The target is 7,8-dihydroneopterin aldolase from Balneicella halophila.

Target sequence: MKKGIIRIEDMKFYAYHGCFDKEKVVGTPFAVSVRMEYDASKAMESDDIDDALNYQKAYELIAEEMQETSNLLEHVAQRILNCLYDNFSELCFARVQVKKIAPPMGGEMSNVSLTLER

Starting minibinder: QKEKEEDLKFYEELAESAFKYFIRLKKKLEKAIKKGDPDEAADLAWLAIMTYKRMNRAIYAYDEVLQQ

This is the structural model for those sequences.
């Protein structure tokens, strides 16, 4: 098996995740990054896009998950992991980082992020 | 009544802080453009637009609460 690694860095969204009702009203800019490790052996030989992990499809799936509001960063990150594994059978490992940029609550900070792996 | 006053204060303060942040981002964007750093400039521009959006949503939410 030849391991392939795809990274999609800083996929940008405006979304409404959060526990606080007012946060859900105003929304927040987010950045999502993923690392996906997969068996690239078939794509390396065939040169066929259908044998590769389609990162455009991964982006679209993640965008759909970001449209559905969650209370916790842990929950949206888990939904994204579930979605990736449900759609890519060749996936061996995934790391998802959900970054909430300039959150409207609490102290002064650039961002808060949560990373999950499976 | 007290919840209404608290909500109005929250949205007013959020709109003000979003505007102040937008001004800081605009200054950083001007510097990134002068430096000729297109990736940094693109990121700052996107964040500035998103921050302006949040300001407007806070203003809209303020008006919604005020009309209650």
């Amino acid at each position: 098996m030849k391991k392939g690694i795809i990274r999609i860095e800083d996929m940008k969204f405006y979304a409404y995740h959060g526990c606080f009702d007012k946060e859900k009203v105003v929304g927040t800019p987010f950045a999502v990054s993923v690392r996906m490790e997969y068996d690239a052996s078939k794509a390396m030989e065939s040169d066929d896009i259908d044998d590769a992990l389609n990162y455009q499809k991964a982006y679209e799936l993640i965008a759909e998950e970001m449209q559905e509001t969650s209370n916790l960063l842990e929950h949206v990150a888990q939904r994204i992991l579930n979605c990736l594994y449900d759609n890519f059978s060749e996936l061996c490992f995934a790391r998802v980082q959900v970054k909430k940029i300039a959150p409207p609550m609490g102290g002064e900070m650039s961002n808060v992020s949560l990373t999950l792996e499976r | 009544q007290k919840e209404k006053e608290e909500d109005l204060k929250f949205y007013e303060e959020l709109a003000e802080s979003a505007f102040k942040y937008f001004i800081r981002l605009k200054k950083k964007l001007e510097k990134a453009i002068k430096k000729g750093d297109p990736d940094e400039a693109a990121d700052l521009a996107w964040l500035a637009i998103m921050t302006y959006k949040r300001m407007n949503r806070a203003i809209y939410a303020y008006d919604e609460v005020l009309q209650q």

Every structure here is computed rather than measured, as is every gain, loss or tie.

## Positions 10 and 11

Would you expect F10R+Y11N to help this binder engage the target? No, it is predicted to hinder engagement severely. These first-helix aromatics originally rest against target K22, with F10 also reaching M105 and Y11 reaching V26. The variant has no reliable placement, perhaps because polar replacements cover this patch poorly.

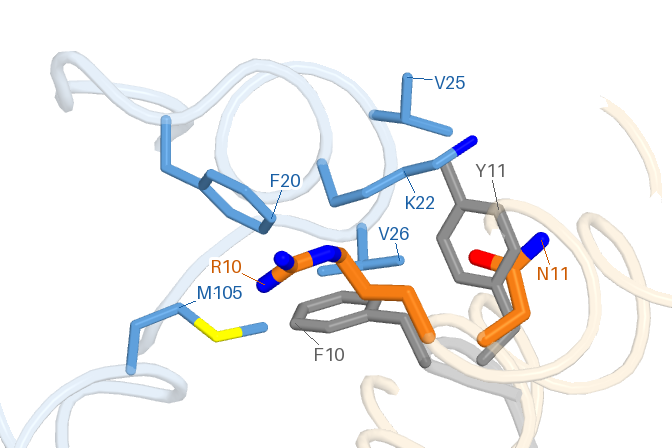
F10R+Y11N near target K22, V26 and M105, with old side chains gray, new ones orange and target residues blue. Throughout, dashed lines are the polar contacts of just the one model drawn; a bond that most other predictions lack is treated as absent in the text.

## Positions 24 and 47

What is the predicted binding consequence of R24L+L47V? Decline. Position 24 makes no lasting target contact either way. On the second helix, L47 lies against target P29 and I101, whereas valine only grazes I101, so shorter reach is a plausible cause.

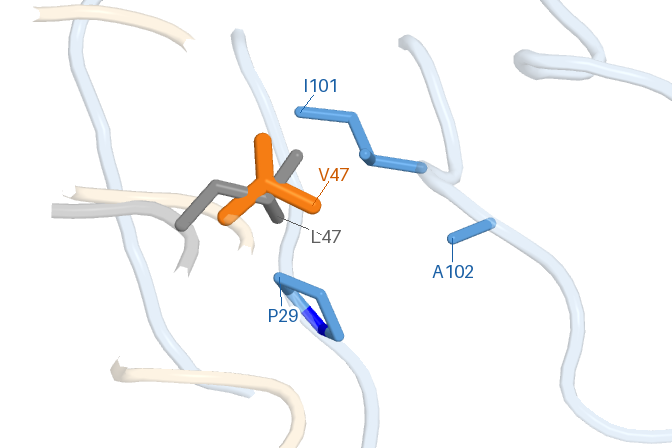
L47V near target P29 and I101.

## Positions 47 and 50

Where does L47Y+M50A land relative to the current lead, still the starting design? On par, by prediction. Tyrosine keeps target I101 and trades P29 for K12, while alanine keeps P29 but loses Y14. The larger residue may offset the smaller.

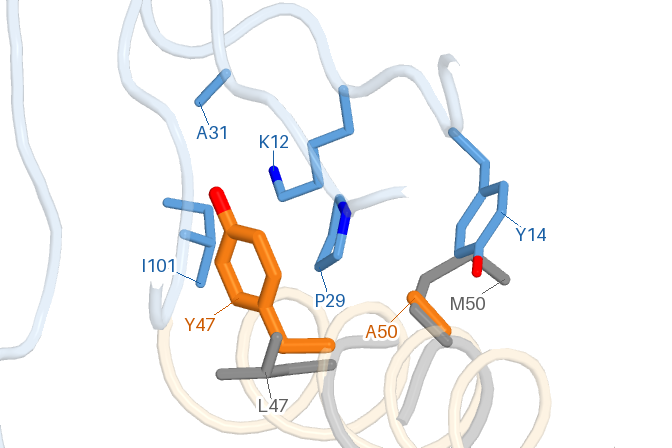
L47Y+M50A near target K12, Y14, P29 and I101.

## Position 54

How does R54K alter recognition of the target? Modelled recognition improves, making this the current lead. Arginine touches target V26 and hydrogen-bonds to the A102 backbone. Lysine keeps V26, adds Y14 and P103, and hydrogen-bonds to T28 instead. Its slimmer tip may fit better here, though first-helix contacts shift too.

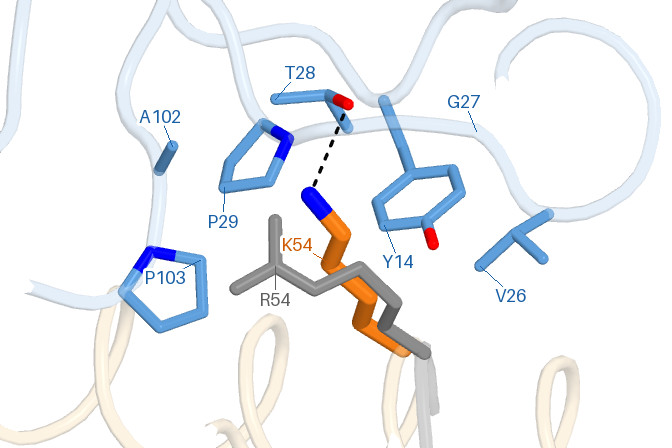
R54K near target Y14, V26, T28, A102 and P103.

## Positions 10 and 22

Does F10Y+F22K gain or lose affinity against the current lead? Neither, according to the prediction. Tyrosine retains phenylalanine's contact with target K22 and adds M105, while binder position 22 stays clear of the target. The pair is not kept.

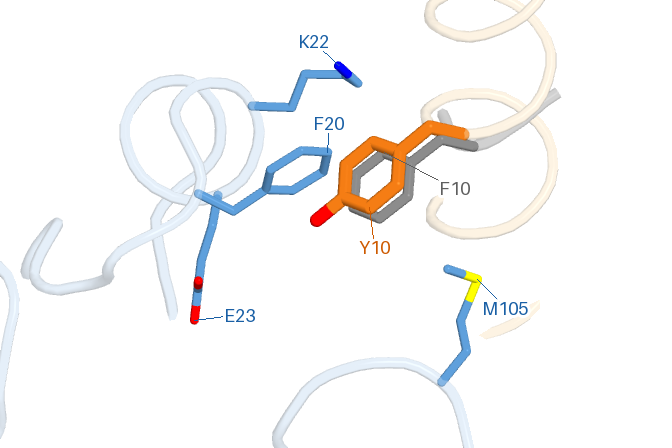
F10Y near target K22 and M105.

## Position 57

Does R57F make a better or a worse binder? It is expected to stay comparable. Arginine lies against target Y14, Y16 and V26 and hydrogen-bonds to the V25 and V26 backbone. Phenylalanine keeps only the Y14 and V26 packing, while binder K54 gains a bond to target G27's backbone, which may compensate. Arginine stays.

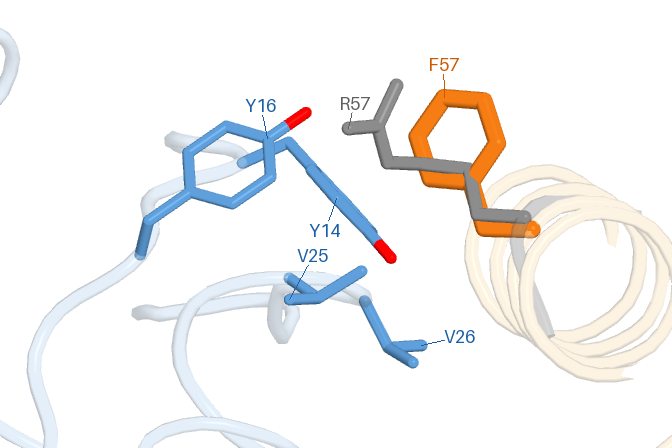
R57F near target Y14, Y16, V25 and V26.

## Positions 54 and 58

Should K54P+A58S help engagement? No, a steep drop is predicted. K54 touches target Y14, V26 and P103 and bonds to T28, and A58 sits against V26. The variant finds no convincing pose. Proline cannot replace that bond and probably disrupts the second helix, although serine may contribute.

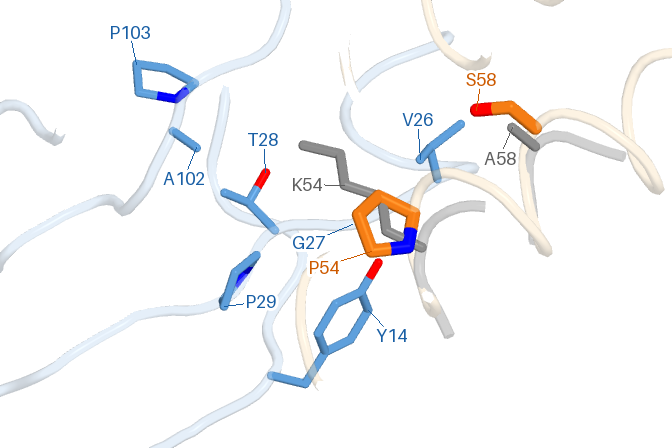
K54P+A58S near target Y14, V26, T28 and P103.

## Positions 7, 11, 43 and 47

What verdict sums up the predicted effect of D7E+Y11H+D43N+L47Q on binding? Collapse. Beforehand, D7 and D43 form salt bridges with target K22 and K12 respectively, Y11 covers K22 and V26, and L47 covers P29 and I101. Afterwards the placement is uncertain. Losing a charge and nonpolar surface could both matter, but no substitution is isolated.

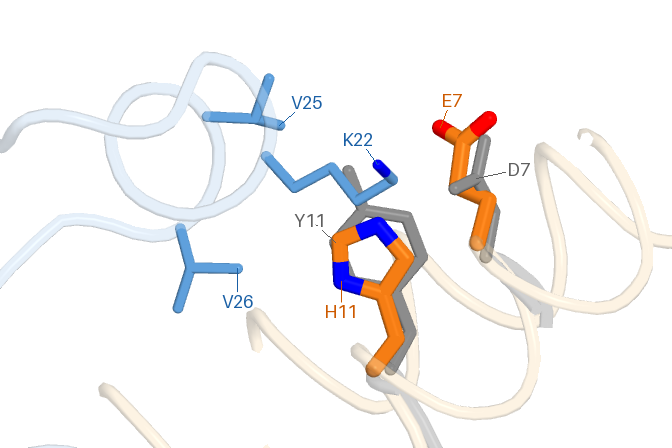
Y11H and D7E near target K22 and V26.

## Position 21

Where does Y21E land against the current lead? Level with it, as computed. Tyrosine rests on target P103 and P104, while glutamate holds no contact, suggesting that this packing contributes little. The lead keeps tyrosine.

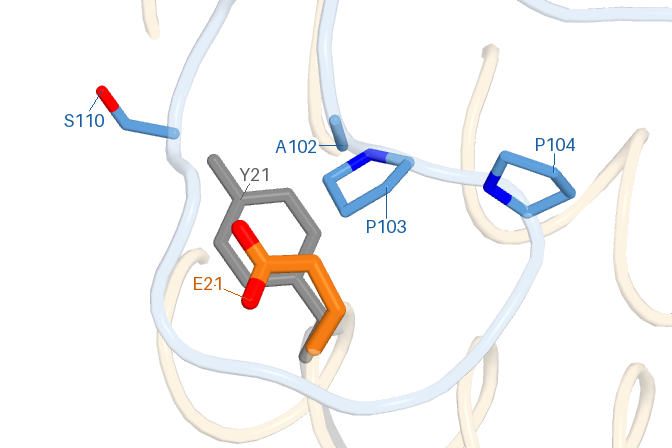
Y21E near target P103 and P104.

## Positions 10, 18, 51 and 54

How does F10Y+A18S+T51M+K54Q change recognition? It is predicted to improve, and all four substitutions enter the current lead. Methionine reaches target P29 and A102, where threonine had no stable contact. Glutamine keeps Y14, gives up V26, P103 and the T28 bond, and bonds to the G27 backbone. Tyrosine adds target M105, and serine loses alanine's faint touch on P103. The added nonpolar packing is an appealing explanation, but credit cannot be divided.

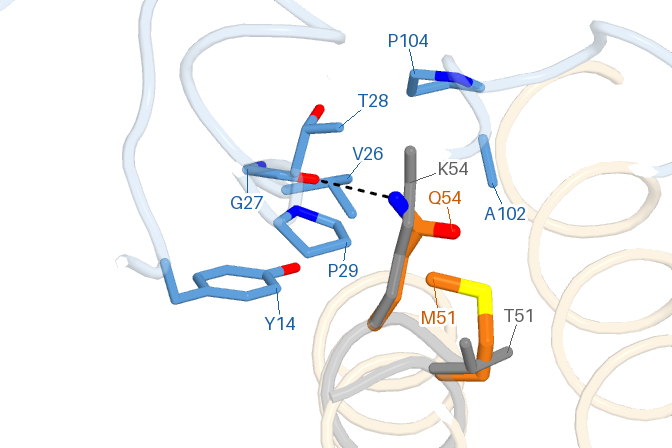
K54Q and T51M near target Y14, G27, P29 and A102.

## Positions 11, 14, 24 and 50

Could you tell me whether Y11E+L14E+R24N+M50F gains or loses affinity? It loses a great deal of predicted affinity and has no dependable pose. In the lead, Y11 and L14 share target V26, M50 lies against Y14 and P29, and R24 just brushes E108. Two negative charges beside a valine are likely costly, and the rigid phenylalanine may also fit poorly.

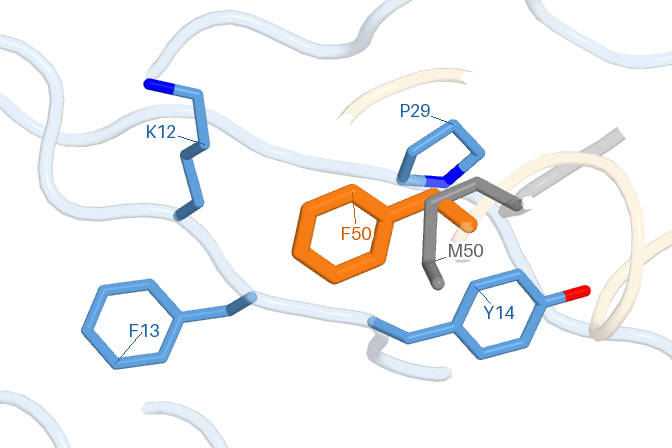
M50F, laid onto the earlier design's pose, near target Y14 and P29.

## Position 46

Is the binder better or worse with W46L? Worse, in the model. Tryptophan spans target K12, P29 and I101, but leucine reaches only K12, and binder D43 loses its salt bridge to that lysine. Binder M50 picks up target K12 and F13, apparently too little to replace the broad ring.

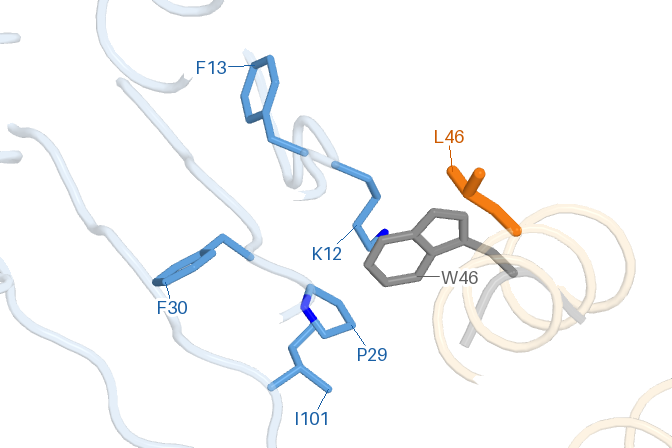
W46L near target K12, P29 and I101.

## Positions 1 and 22

Would you expect Q1N+F22K to help engagement? Yes, it should help, by prediction, and it becomes the current lead. Neither the binder's first residue nor position 22 in its first helix holds a target contact before or after, so contacts do not explain the gain. F22K earlier gave a tie alongside F10Y, leaving its own role unclear.

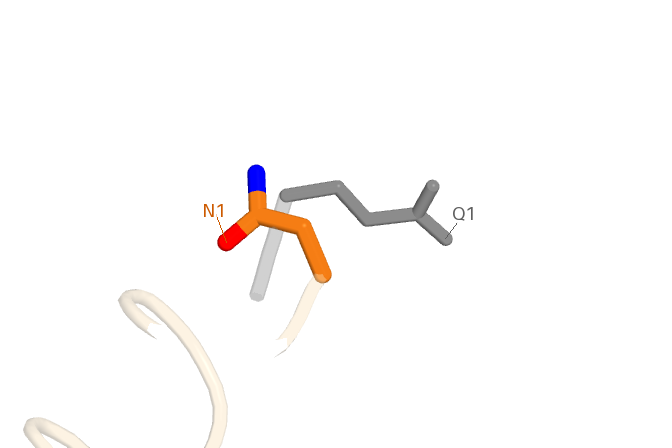
Q1N, with no target residue close enough to draw.

## Position 21 again

What binding change is predicted for Y21F? None. Tyrosine now touches target A102 and M109, and phenylalanine touches P103 and P104 instead. As with glutamate, the position seems tolerant, and tyrosine remains.

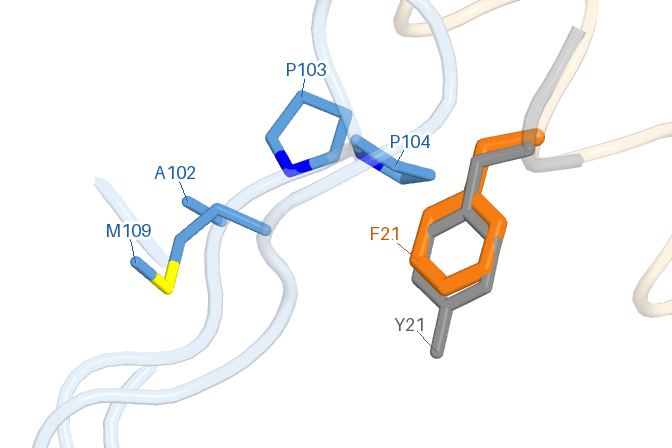
Y21F near target A102, P103, P104 and M109.

## Positions 17 and 51

Where does S17D+M51I fall relative to the current lead? Below it, as modelled. Position 17 has no persistent contact either way. Isoleucine only skims target P29 and A102, where methionine packs, and binder A58 loses target V26. The branched side chain may fit poorly, though the new charge could also matter.

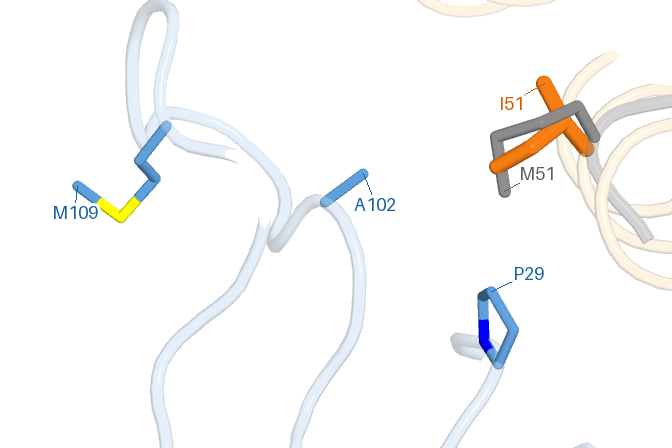
M51I near target P29 and A102.

## Positions 47, 54, 57 and 58

What does L47H+Q54R+R57K+A58M do to recognition? Predicted recognition worsens sharply. Histidine keeps target I101 but loses P29. Arginine at 54 bonds to the A102 backbone instead of G27's, as in the starting design. Lysine at 57 replaces the V25 and V26 backbone bonds with one to Y16, and methionine touches V26 as alanine does. Much packing survives, so the contacts give no clear culprit.

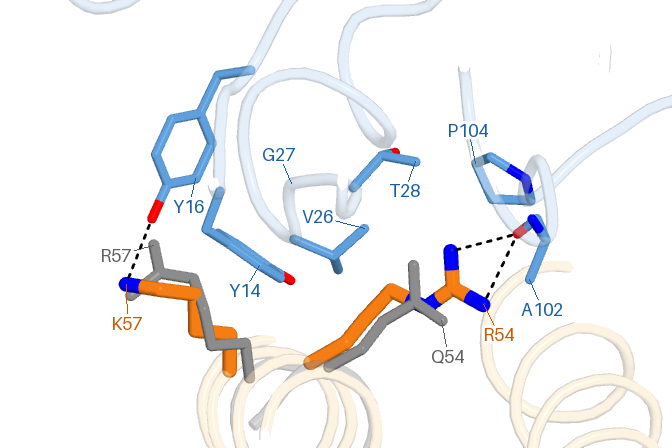
Q54R and R57K near target Y14, Y16, V26, G27 and A102.

## Position 51

Does M51Q gain or lose affinity? Neither gain nor loss is predicted. Methionine's packing against target P29 and A102 gives way to light contact with P29, I101 and P103, while binder L14 and S17 pick up P103. Methionine is retained, but its packing seems dispensable, which cautions against crediting it for the earlier gain.

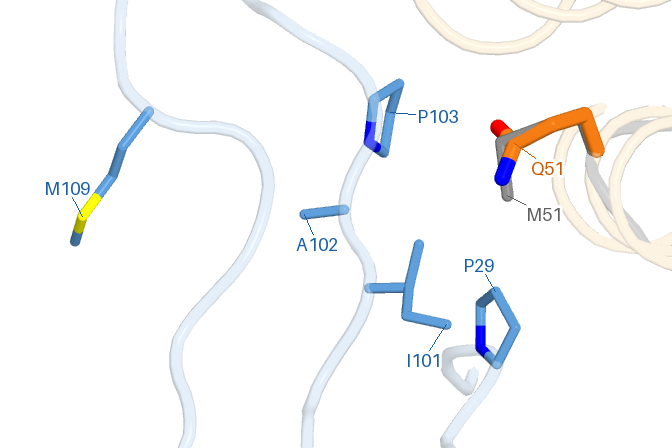
M51Q near target P29, I101, A102 and P103.

## Positions 3, 24, 49 and 51

Could you assess whether E3Q+R24E+I49A+M51N makes a better or a worse binder? A much worse one, by prediction. Asparagine loses methionine's contacts with target P29 and A102, binder L47 lets go of P29 and I101, and A58 leaves V26. Q3 grazes target K22, while positions 24 and 49 stay off the interface. The second helix may be seated less well, though which substitution causes this is unknown.

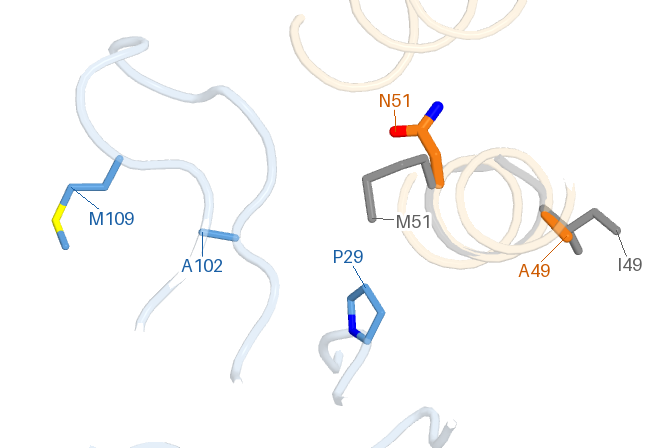
M51N and I49A, with target P29, A102 and M109.

## Position 14

Would you expect L14I to help engagement? No, predicted engagement seems unaffected. Leucine touches target V26 and P104, whereas isoleucine touches M105. Binder Q54 picks up V26, possibly compensating, and leucine stays.

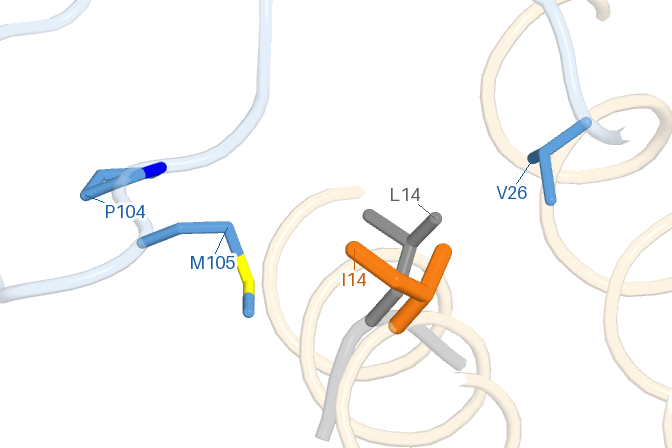
L14I near target V26, P104 and M105.

## The best design and what the target wants

Which design comes out best? The Q1N+F22K variant, which differs from the start by Q1N+F10Y+A18S+F22K+T51M+R54Q. It is predicted to be far better, with a confidently modelled interface.

Final sequence: NKEKEEDLKYYEELAESSFKYKIRLKKKLEKAIKKGDPDEAADLAWLAIMMYKQMNRAIYAYDEVLQQ

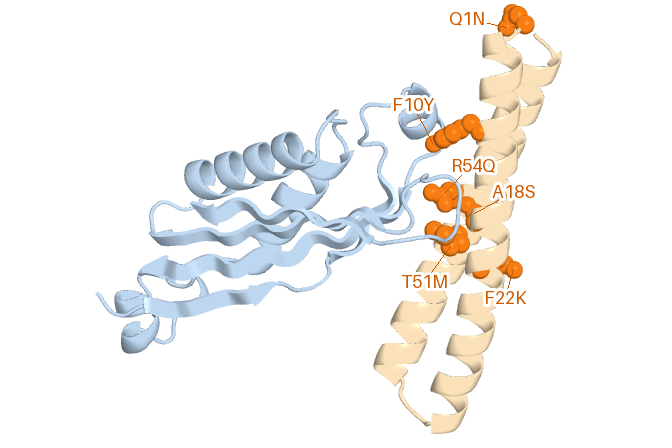
The final complex, with the target pale blue, the binder pale orange and side chains that differ from the start as orange spheres.

What do the predictions favor? On the binder's first helix, they favor aromatics at 10 and 11 against target K22, and a nonpolar residue at 14, which joins Y11 over target V26. Binder D7 and D43 supply salt bridges to target K22 and K12, though neither is tested alone.

On the second helix, the clearest preference is for broad W46 across target K12, P29 and I101. Beside it, the predictions favor leucine's reach at 47, with tyrosine tolerated when paired with M50A. Otherwise M50 covers target Y14 and P29. Long, unbranched methionine or glutamine suits 51, and lysine or glutamine suits 54, bonding to target T28 or G27. Position 57 accepts arginine or phenylalanine against target Y14 and V26, and position 21 is permissive.

The predictions argue against shrinking W46. With less certainty, because the substitutions come in groups, they also disfavor valine at 47, isoleucine or asparagine at 51, proline at 54, and replacing the first helix's packing residues at 10, 11 and 14 with strongly polar or charged ones.